# Antibody Fv variants against a DUF1902 domain-containing protein

The target was a DUF1902 domain-containing protein from Actinophytocola sp.

Target sequence: MNVTVTRDDGLWVAVAEGLPEGVVGAMDYEHFSDLHAEFPDFLADLLDRDPGPIEWRYEIKSWRPSGNAIGRTP

Starting heavy (HC) and light (LC) chains, each numbered sequentially: VH: QVQLQQSGAELMKPGASVKISCKATGYTFTDHYIAWVKQRPGHGLEWIGEIDPEDGDTNYNEKFKGKATFTADTSSNTAYMQLSSLTSEDSAVYYCARGKGSTTRLAYWGQGTTLTVSS VL: DIQMTQTTSSLSASLGDRVTISCRASQDIRKSLNWYQQKPDGTVKLLIYYTSRLQSGVPSRFSGSGSGTDYSLTISNLEQEDIATYFCQQTYKYPFTFGGGTKLEIK

Modelled complex:
């Protein structure tokens, strides 16, 4: 599972990709060590399963949601 | 010092269109999306949708597709919401808001814009 | 869409009281829940995100808890400035829906 990590507004932001349609997998942390220690557990709770291997990607840009994953079935 | 300054109150007739502005200061406008929220008495807060000012990509609550249209002007750091074919159901206070850290928490809100639609 | 329900639309309490405001989701939202305060003048402020994380600058007398479909906001040692309407919001899936609000009044 790919996770992008950015620094934004004085926080560490983690965003997961490849989630079920409409599901938002983003969290922020004051300390980088908390992100790395806790974000996998956050994903496991979110998915109700082991997220598998995480590929961490570090960027300087602000996080934004995947607009293409947004849908609402009538 | 993030600030979202909204345009003033509007009084409109049914069938008209209105454009509400949200001017952003204190941060890089294209780095964060802007969400829009509707509040009517008895209906609480309703998430209308959001826009990414960097590329104009939008995400609408299905309930508001065809009613609301979002745009952003990067030269003036201003987001806009247009409401079309106004009815009394559109009478509400409208807010713009921006996330902090993850965009799932709306930490910064505009002051609200009151729209009244009456004949 | 995930519906958010605040069954108590208004609540009266005395200064110094401890009050609890409830919020229920139509499905499991995996703790992806925020609380907002709206003052009578219309000013909106984020209080709590991800169930129990306190937003910076928010007094520690505010706290949140819950899991699954059931969540709550607790205000201890109630103060006059806490006169407001309180809204929950789920951020598990788009569209990010809000509860109907709970108006808190001081006796």
């Amino acid at each position: 599972m790919n996770v992008t990590v950015t620094r934004d507004d004085g926080l560490w932001v983690a965003v997961a990709e490849g989630l079920p349609e409409g599901v938002v997998g983003a969290m922020d942390y004051e300390h980088f060590s908390d992100l790395h220690a806790e974000f996998p557990d956050f994903l496991a709770d979110l998915l109700d399963r082991d997220p598998g291997p995480i590929e961490w990607r570090y960027e300087i840009k602000s996080w934004r949601p995947s607009g293409n994953a947004i849908g609402r079935t009538p | 010092q993030v600030q979202l300054q909204q345009s003033g109150a509007e009084l409109m007739k049914p069938g008209a269109s209105v454009k509400i502005s949200c001017k952003a200061t204190g941060y890089t406008f294209t780095d964060h999306y802007i969400a829009w929220v509707k509040q009517r008495p008895g209906h609480g807060l309703e998430w209308i949708g959001e826009i990414d000012p960097e590329d104009g990509d939008t995400n609408y609550n299905e309930k508001f597709k065809g009613k609301a249209t979002f745009t952003a002007d990067t030269s003036s750091n201003t987001a806009y919401m247009q409401l079309s074919s106004l009815t009394s159901e559109d009478s509400a206070v409208y807010y713009c808001a921006r996330g902090k850290g993850s965009t799932t928490r709306l930490a910064y809100w505009g002051q609200g814009t009151t729209l009244t639609v009456s004949s | 869409d995930i519906q958010m329900t605040q069954t108590t639309s208004s609540l009266s309490a005395s200064l110094g009281d401890r009050v609890t405001i409830s919020c229920r989701a139509s499905q499991d939202i995996r703790k992806s829940l925020n609380w907002y305060q709206q003052k009578p003048d219309g000013t909106v402020k984020l209080l709590i995100y991800y169930t129990s994380r306190l937003q910076s600058g928010v007094p520690s007398r505010f706290s949140g808890s819950g899991s699954g479909t059931d969540y709550s906001l607790t205000i201890s040692n109630l103060e006059q400035e806490d006169i407001a309407t309180y809204f929950c919001q789920q951020t598990y899936k788009y569209p990010f829906t809000f509860g109907g609000g709970t108006k808190l009044e001081i006796k």

All structures and binding outcomes were computed, not measured.

## 1. LC R30K

LC Arg30 touched target Leu46 and Asp48, forming a salt bridge with the latter, and hydrogen-bonded to the Asp45 backbone. Predicted binding after R30K was stronger, and this candidate became the parent. Lysine kept the salt bridge and Leu46 contact but lost the hydrogen bond, so the contacts did not explain the gain.

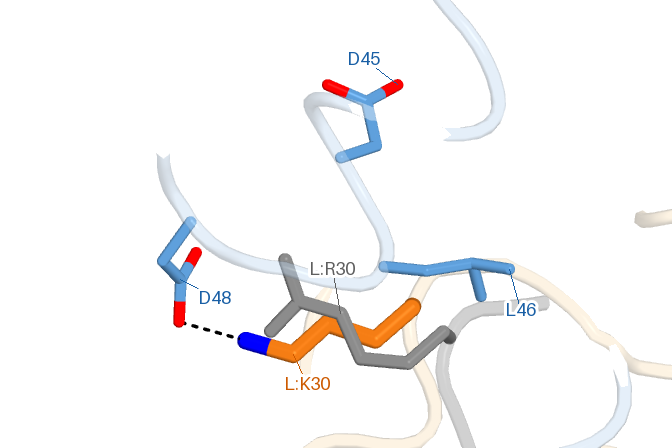
LC R30K with target Asp45, Leu46 and Asp48 (old side chain gray, new orange, target blue). In every panel, a dashed line is a polar contact in that particular model; a bond that most other predictions lack is treated as absent in the text.

## 2. HC S102M / LC F96W

HC Ser102 touched target Ala26 and hydrogen-bonded to Asp28, while LC Phe96 lay against target Val24. The candidate was predicted to underperform the parent. Methionine reached target Val13 but lost the hydrogen bonds, and the bulkier tryptophan only grazed Val24. Either change could have been responsible.

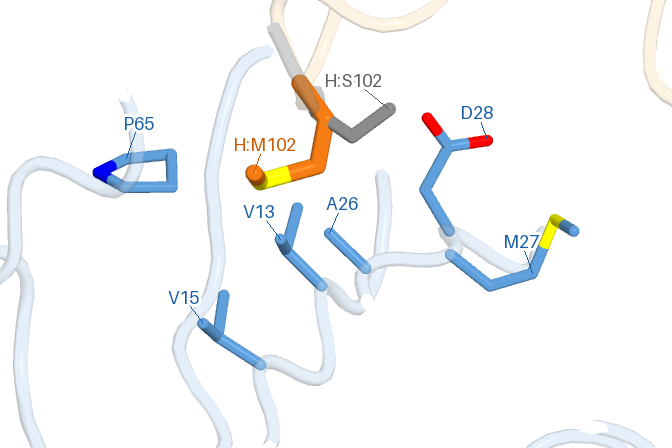
HC S102M with target Val13, Ala26 and Asp28.

## 3. LC Y49F/Y50R

LC Tyr49 grazed target Asp28, and LC Tyr50 rested on target Met27 and Phe42. The mutations left predicted binding about unchanged, and the parent was retained. Both new residues touched Met27, and arginine kept Phe42 while pairing with target Asp45. LC Arg53 lost its salt bridge to target Glu38, possibly offsetting this.

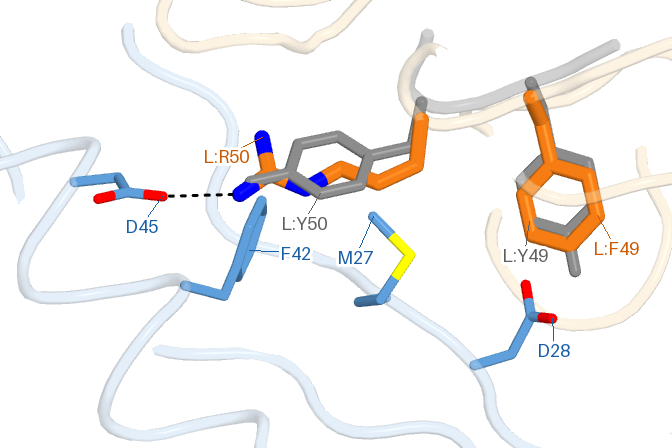
LC Y49F/Y50R with target Met27, Asp28, Phe42 and Asp45.

## 4. HC G101D / LC K93Y

HC Gly101 lightly touched target Asp8, Asp9, Leu11, Val13 and Asp28, and LC Lys93 lay against target Gly22 and Val23. The computed verdict was a large loss. No reliable pose emerged. A carboxylate among those aspartates may have been repelled, although K93Y could also have contributed.

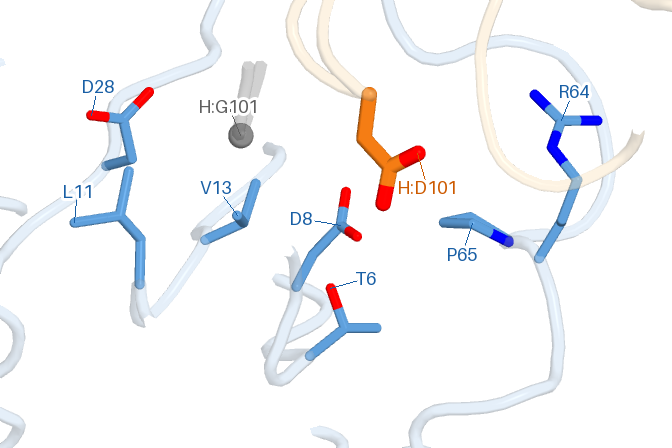
HC G101D laid onto the parent's pose, with target Asp8, Leu11, Val13 and Asp28.

## 5. HC G99V / LC Y50R

HC Gly99 grazed target Asp9, and LC Tyr50 contacted target Met27 and Phe42. For predicted binding, the pair was strongly detrimental. Arginine again paired with target Asp45, but valine made no stable contact, the pose shifted, and HC Ser102 lost its hydrogen bonds to target Asp28. Because candidate 3 tolerated Y50R, loop distortion by the branched valine was the likelier cause.

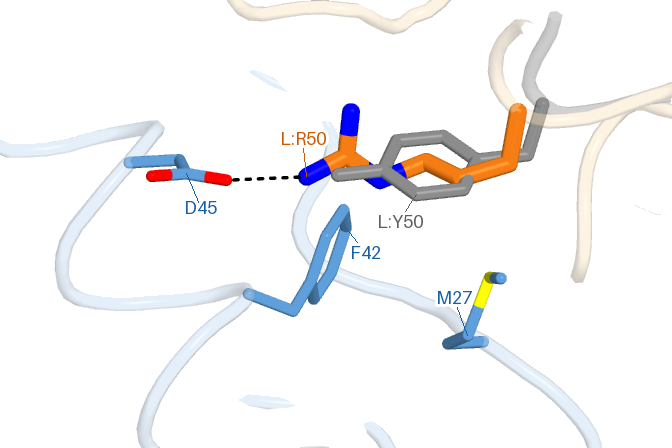
LC Y50R with target Met27, Phe42 and Asp45.

## 6. HC K100I

HC Lys100 lay against target Asp9 and Leu11 and hydrogen-bonded to the Asp9 backbone. According to the model, K100I likely had little effect on binding, and it was not retained. Isoleucine kept the packing without the hydrogen bond, suggesting that lysine's hydrocarbon stem mattered more than its charge.

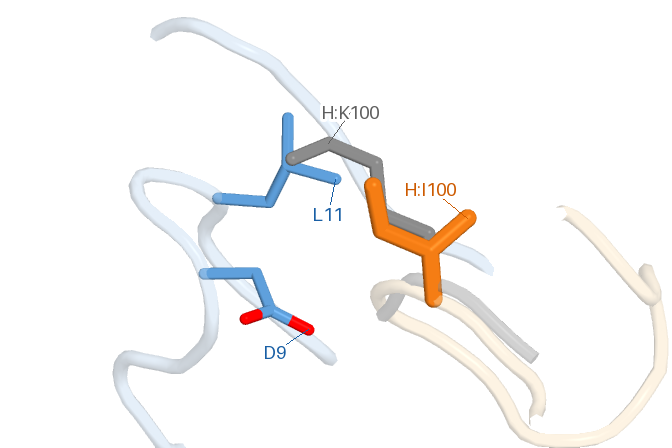
HC K100I with target Asp9 and Leu11.

## 7. HC R105L / LC S32N

HC Arg105 formed a salt bridge with target Asp28, and LC Ser32 grazed target Leu46. Predicted binding after these mutations was weaker. Leucine touched Asp28 without balancing its charge, a plausible cause, and HC Ser102 and Thr104 lost packing contacts. Asparagine only brushed target Phe42 and Leu46.

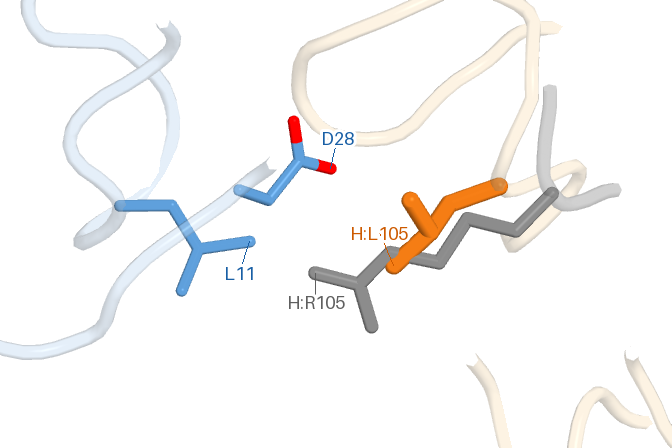
HC R105L with target Leu11 and Asp28.

## 8. HC T30M/N59E

HC Thr30 and Asn59 made marginal contact with target Arg64 and Arg72, respectively. The candidate was predicted to perform like the parent and was set aside. Methionine grazed Arg72 and glutamate found no lasting partner, consistent with both positions being peripheral.

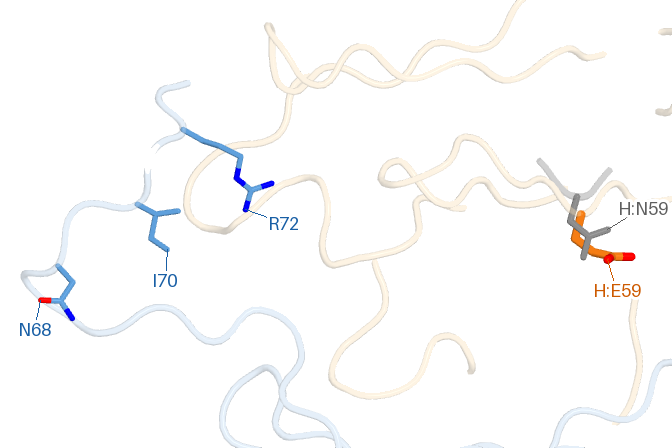
HC N59E with target Asn68, Ile70 and Arg72.

## 9. HC E50M

HC Glu50 had no stable contact with the target. E50M left predicted binding essentially unchanged and was not kept. Methionine reached target Ile70 while HC Thr104 lost contact with target Val24, perhaps an even exchange of nonpolar packing.

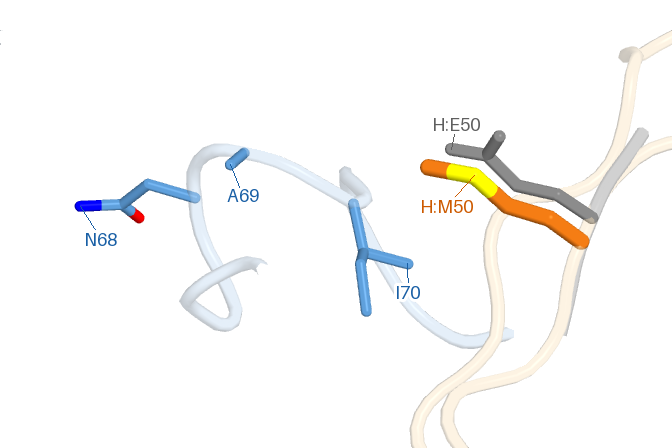
HC E50M with target Asn68, Ala69 and Ile70.

## 10. LC S32N/Y92V

LC Ser32 grazed target Leu46. LC Tyr92 rested on target Val23 and Leu46 and made a backbone-to-backbone hydrogen bond with Val24. The computed verdict was a gain, and this candidate became the parent. Valine kept that bond but lost the packing, and asparagine brushed target Phe42 and Leu46. The ring thus appeared dispensable, but the contacts did not explain the improvement, and neither mutation was tested alone.

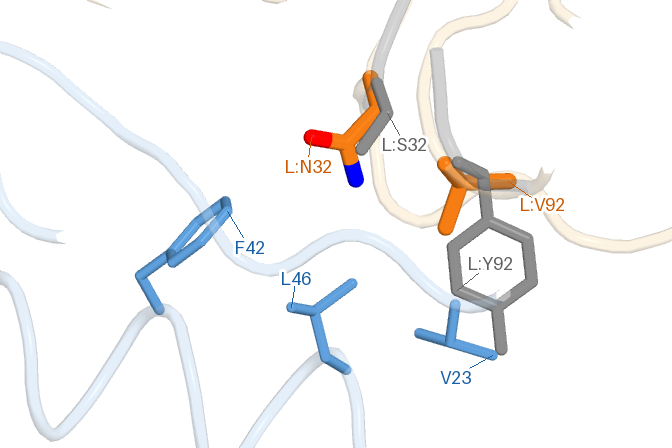
LC S32N/Y92V with target Val23, Phe42 and Leu46.

## 11. HC R98F

HC Arg98 formed a salt bridge with target Asp9. For predicted binding, R98F was detrimental. Phenylalanine made no steady contact, the pose moved, and HC Gly101 lost a backbone hydrogen bond to Asp9. HC Lys100 took over the salt bridge but apparently could not replace arginine as an anchor.

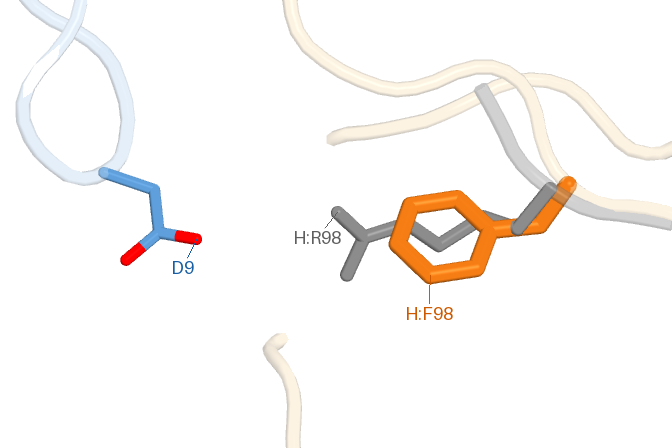
HC R98F with target Asp9.

## 12. HC I34L/K100I

HC Ile34 had no stable target contact, and HC Lys100 touched target Asp9 and Leu11. The model indicated that the pair likely had little effect on binding, so the parent stood. Leucine also stayed off the target, and isoleucine preserved both contacts, again suggesting that a nonpolar chain sufficed.

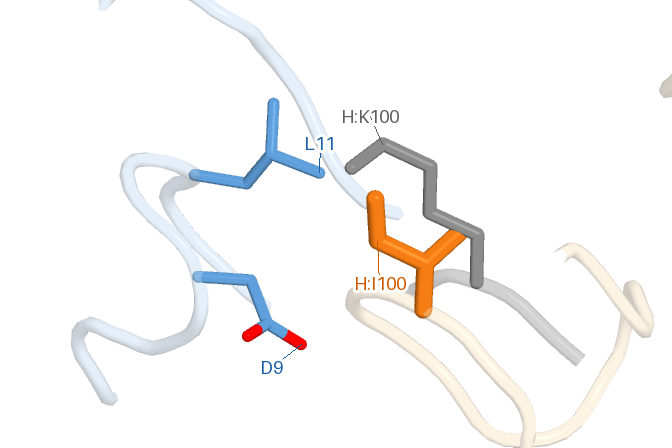
HC K100I with target Asp9 and Leu11.

## 13. HC K100I/S102K

HC Lys100 touched target Asp9 and Leu11, while HC Ser102 touched target Ala26 and Met27 and hydrogen-bonded to Asp28. Predicted binding after the two mutations was stronger, making this the new parent. Isoleucine kept Leu11, and the new lysine only grazed target Val13, Val15 and Ala26. HC Thr103 gained contact with target Val13, and HC His32 with Asp9.

K100I had been neutral twice, which pointed to S102K or the combination. Loop repacking, or a positive charge moved within this acidic region, may have helped. The serine's hydrogen bonds, also lost in candidate 2, were evidently not essential.

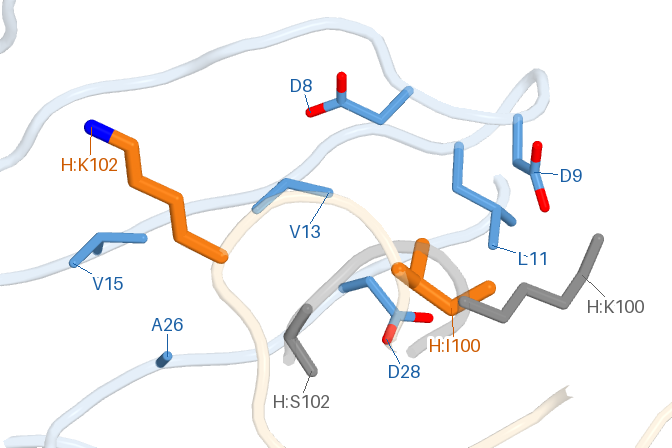
HC K100I/S102K with target Asp9, Leu11, Val13, Val15, Ala26 and Asp28.

## 14. LC T91I/K93A

LC Thr91 grazed target Val24, and LC Lys93 lay along target Gly22 and Val23. The candidate was predicted to underperform the parent by a wide margin. Isoleucine added no packing, alanine scarcely reached the target loop, and HC Thr103 lost target Val13. Removing lysine's long chain may have been costly, but its effect was not isolated.

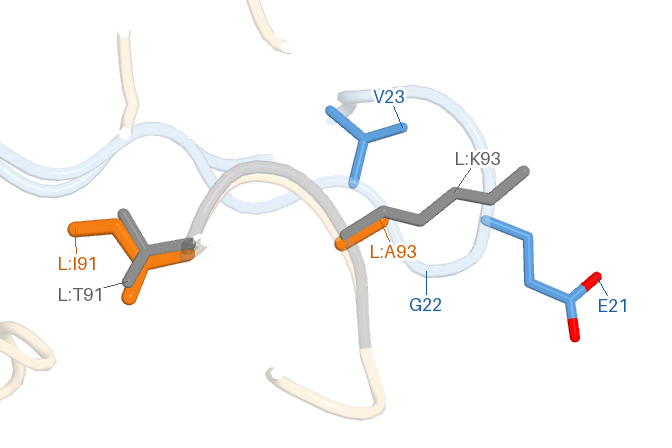
LC T91I/K93A with target Glu21, Gly22 and Val23.

## 15. HC G101L / LC K30R

HC Gly101 grazed target Asp8. LC Lys30 touched target Asp45 and Leu46 and paired with Asp48. The mutations greatly weakened predicted binding. Leucine settled on target Val13, Ala26 and Met27, while HC Thr103 lost Val13 and Met27, suggesting competition for one surface. Arginine kept the salt bridge but reversed the favorable mutation of candidate 1, so both changes may have contributed.

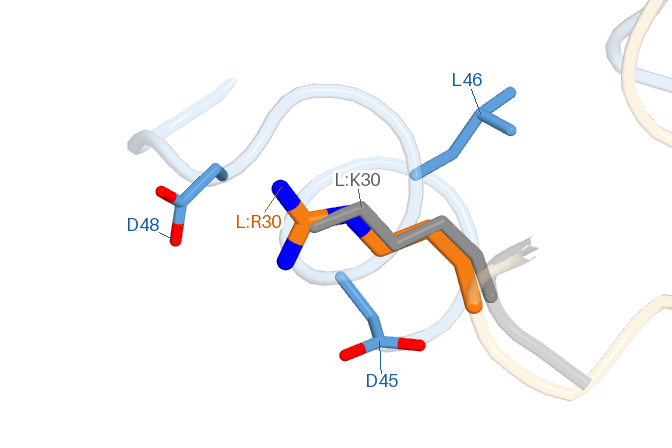
LC K30R with target Asp45, Leu46 and Asp48.

## 16. HC H32S / LC K30R

HC His32 rested against target Asp8 and Asp9, and LC Lys30 touched target Asp45 and Leu46 and paired with Asp48. The computed verdict was a loss. The smaller serine only grazed Asp8, and arginine kept the salt bridge but lost Asp45. Reduced packing at either site could have accounted for the result.

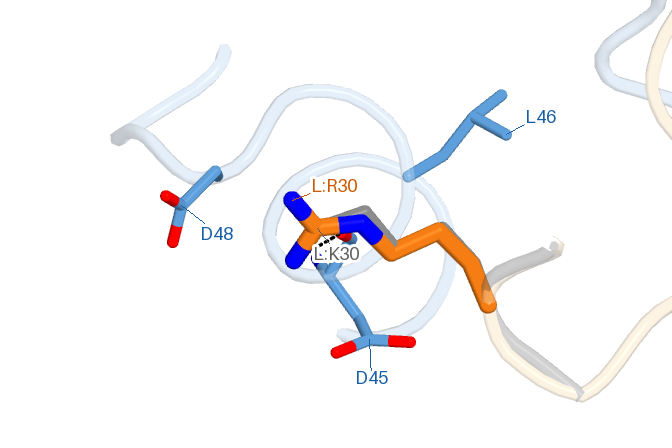
LC K30R with target Asp45, Leu46 and Asp48.

## Final design and target preferences

Candidate 13 was the best overall, carrying HC K100I/S102K and LC R30K/S32N/Y92V. It was predicted to bind far better than the starting design, with a confidently modelled interface.

Final sequences: VH: QVQLQQSGAELMKPGASVKISCKATGYTFTDHYIAWVKQRPGHGLEWIGEIDPEDGDTNYNEKFKGKATFTADTSSNTAYMQLSSLTSEDSAVYYCARGIGKTTRLAYWGQGTTLTVSS VL: DIQMTQTTSSLSASLGDRVTISCRASQDIKKNLNWYQQKPDGTVKLLIYYTSRLQSGVPSRFSGSGSGTDYSLTISNLEQEDIATYFCQQTVKYPFTFGGGTKLEIK

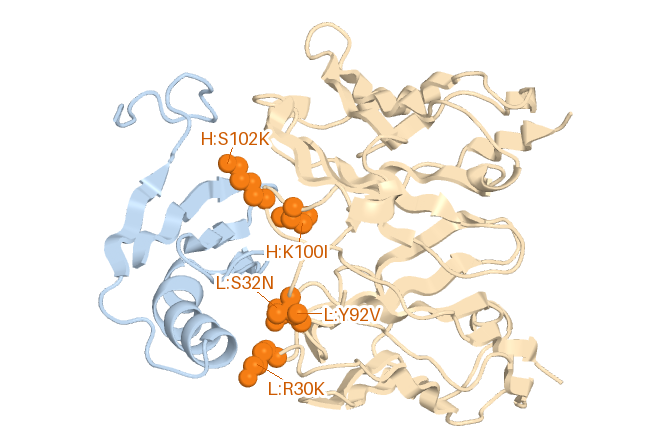
The final complex, with the target pale blue, the binder pale orange and mutated side chains as orange spheres.

The predictions favored positive side chains facing the target's acidic residues: HC Arg98 at Asp9, HC Arg105 at Asp28, LC Arg53 at Glu38 and LC Lys30, in preference to arginine, at Asp48.

They also favored covering the target's exposed nonpolar residues, with HC Ile100 on Leu11, HC Thr103 on Val13, Ala26 and Met27, and LC Tyr50 on Met27 and Phe42. LC Lys93, Tyr94 and Phe96 covered target Gly22 to Val24. Backbone hydrogen bonds from LC Val92 and Tyr94 held that loop, and a small side chain sufficed at LC 92. Lysine at HC 102 was favored alongside Ile100.

The predictions argued against hydrophobic replacements for HC Arg98 or Arg105. They also argued against replacing HC Gly99, Gly101, His32 or LC Lys93, although, like Arg105, these were changed only in pairs. Added contacts alone did not ensure better predicted binding.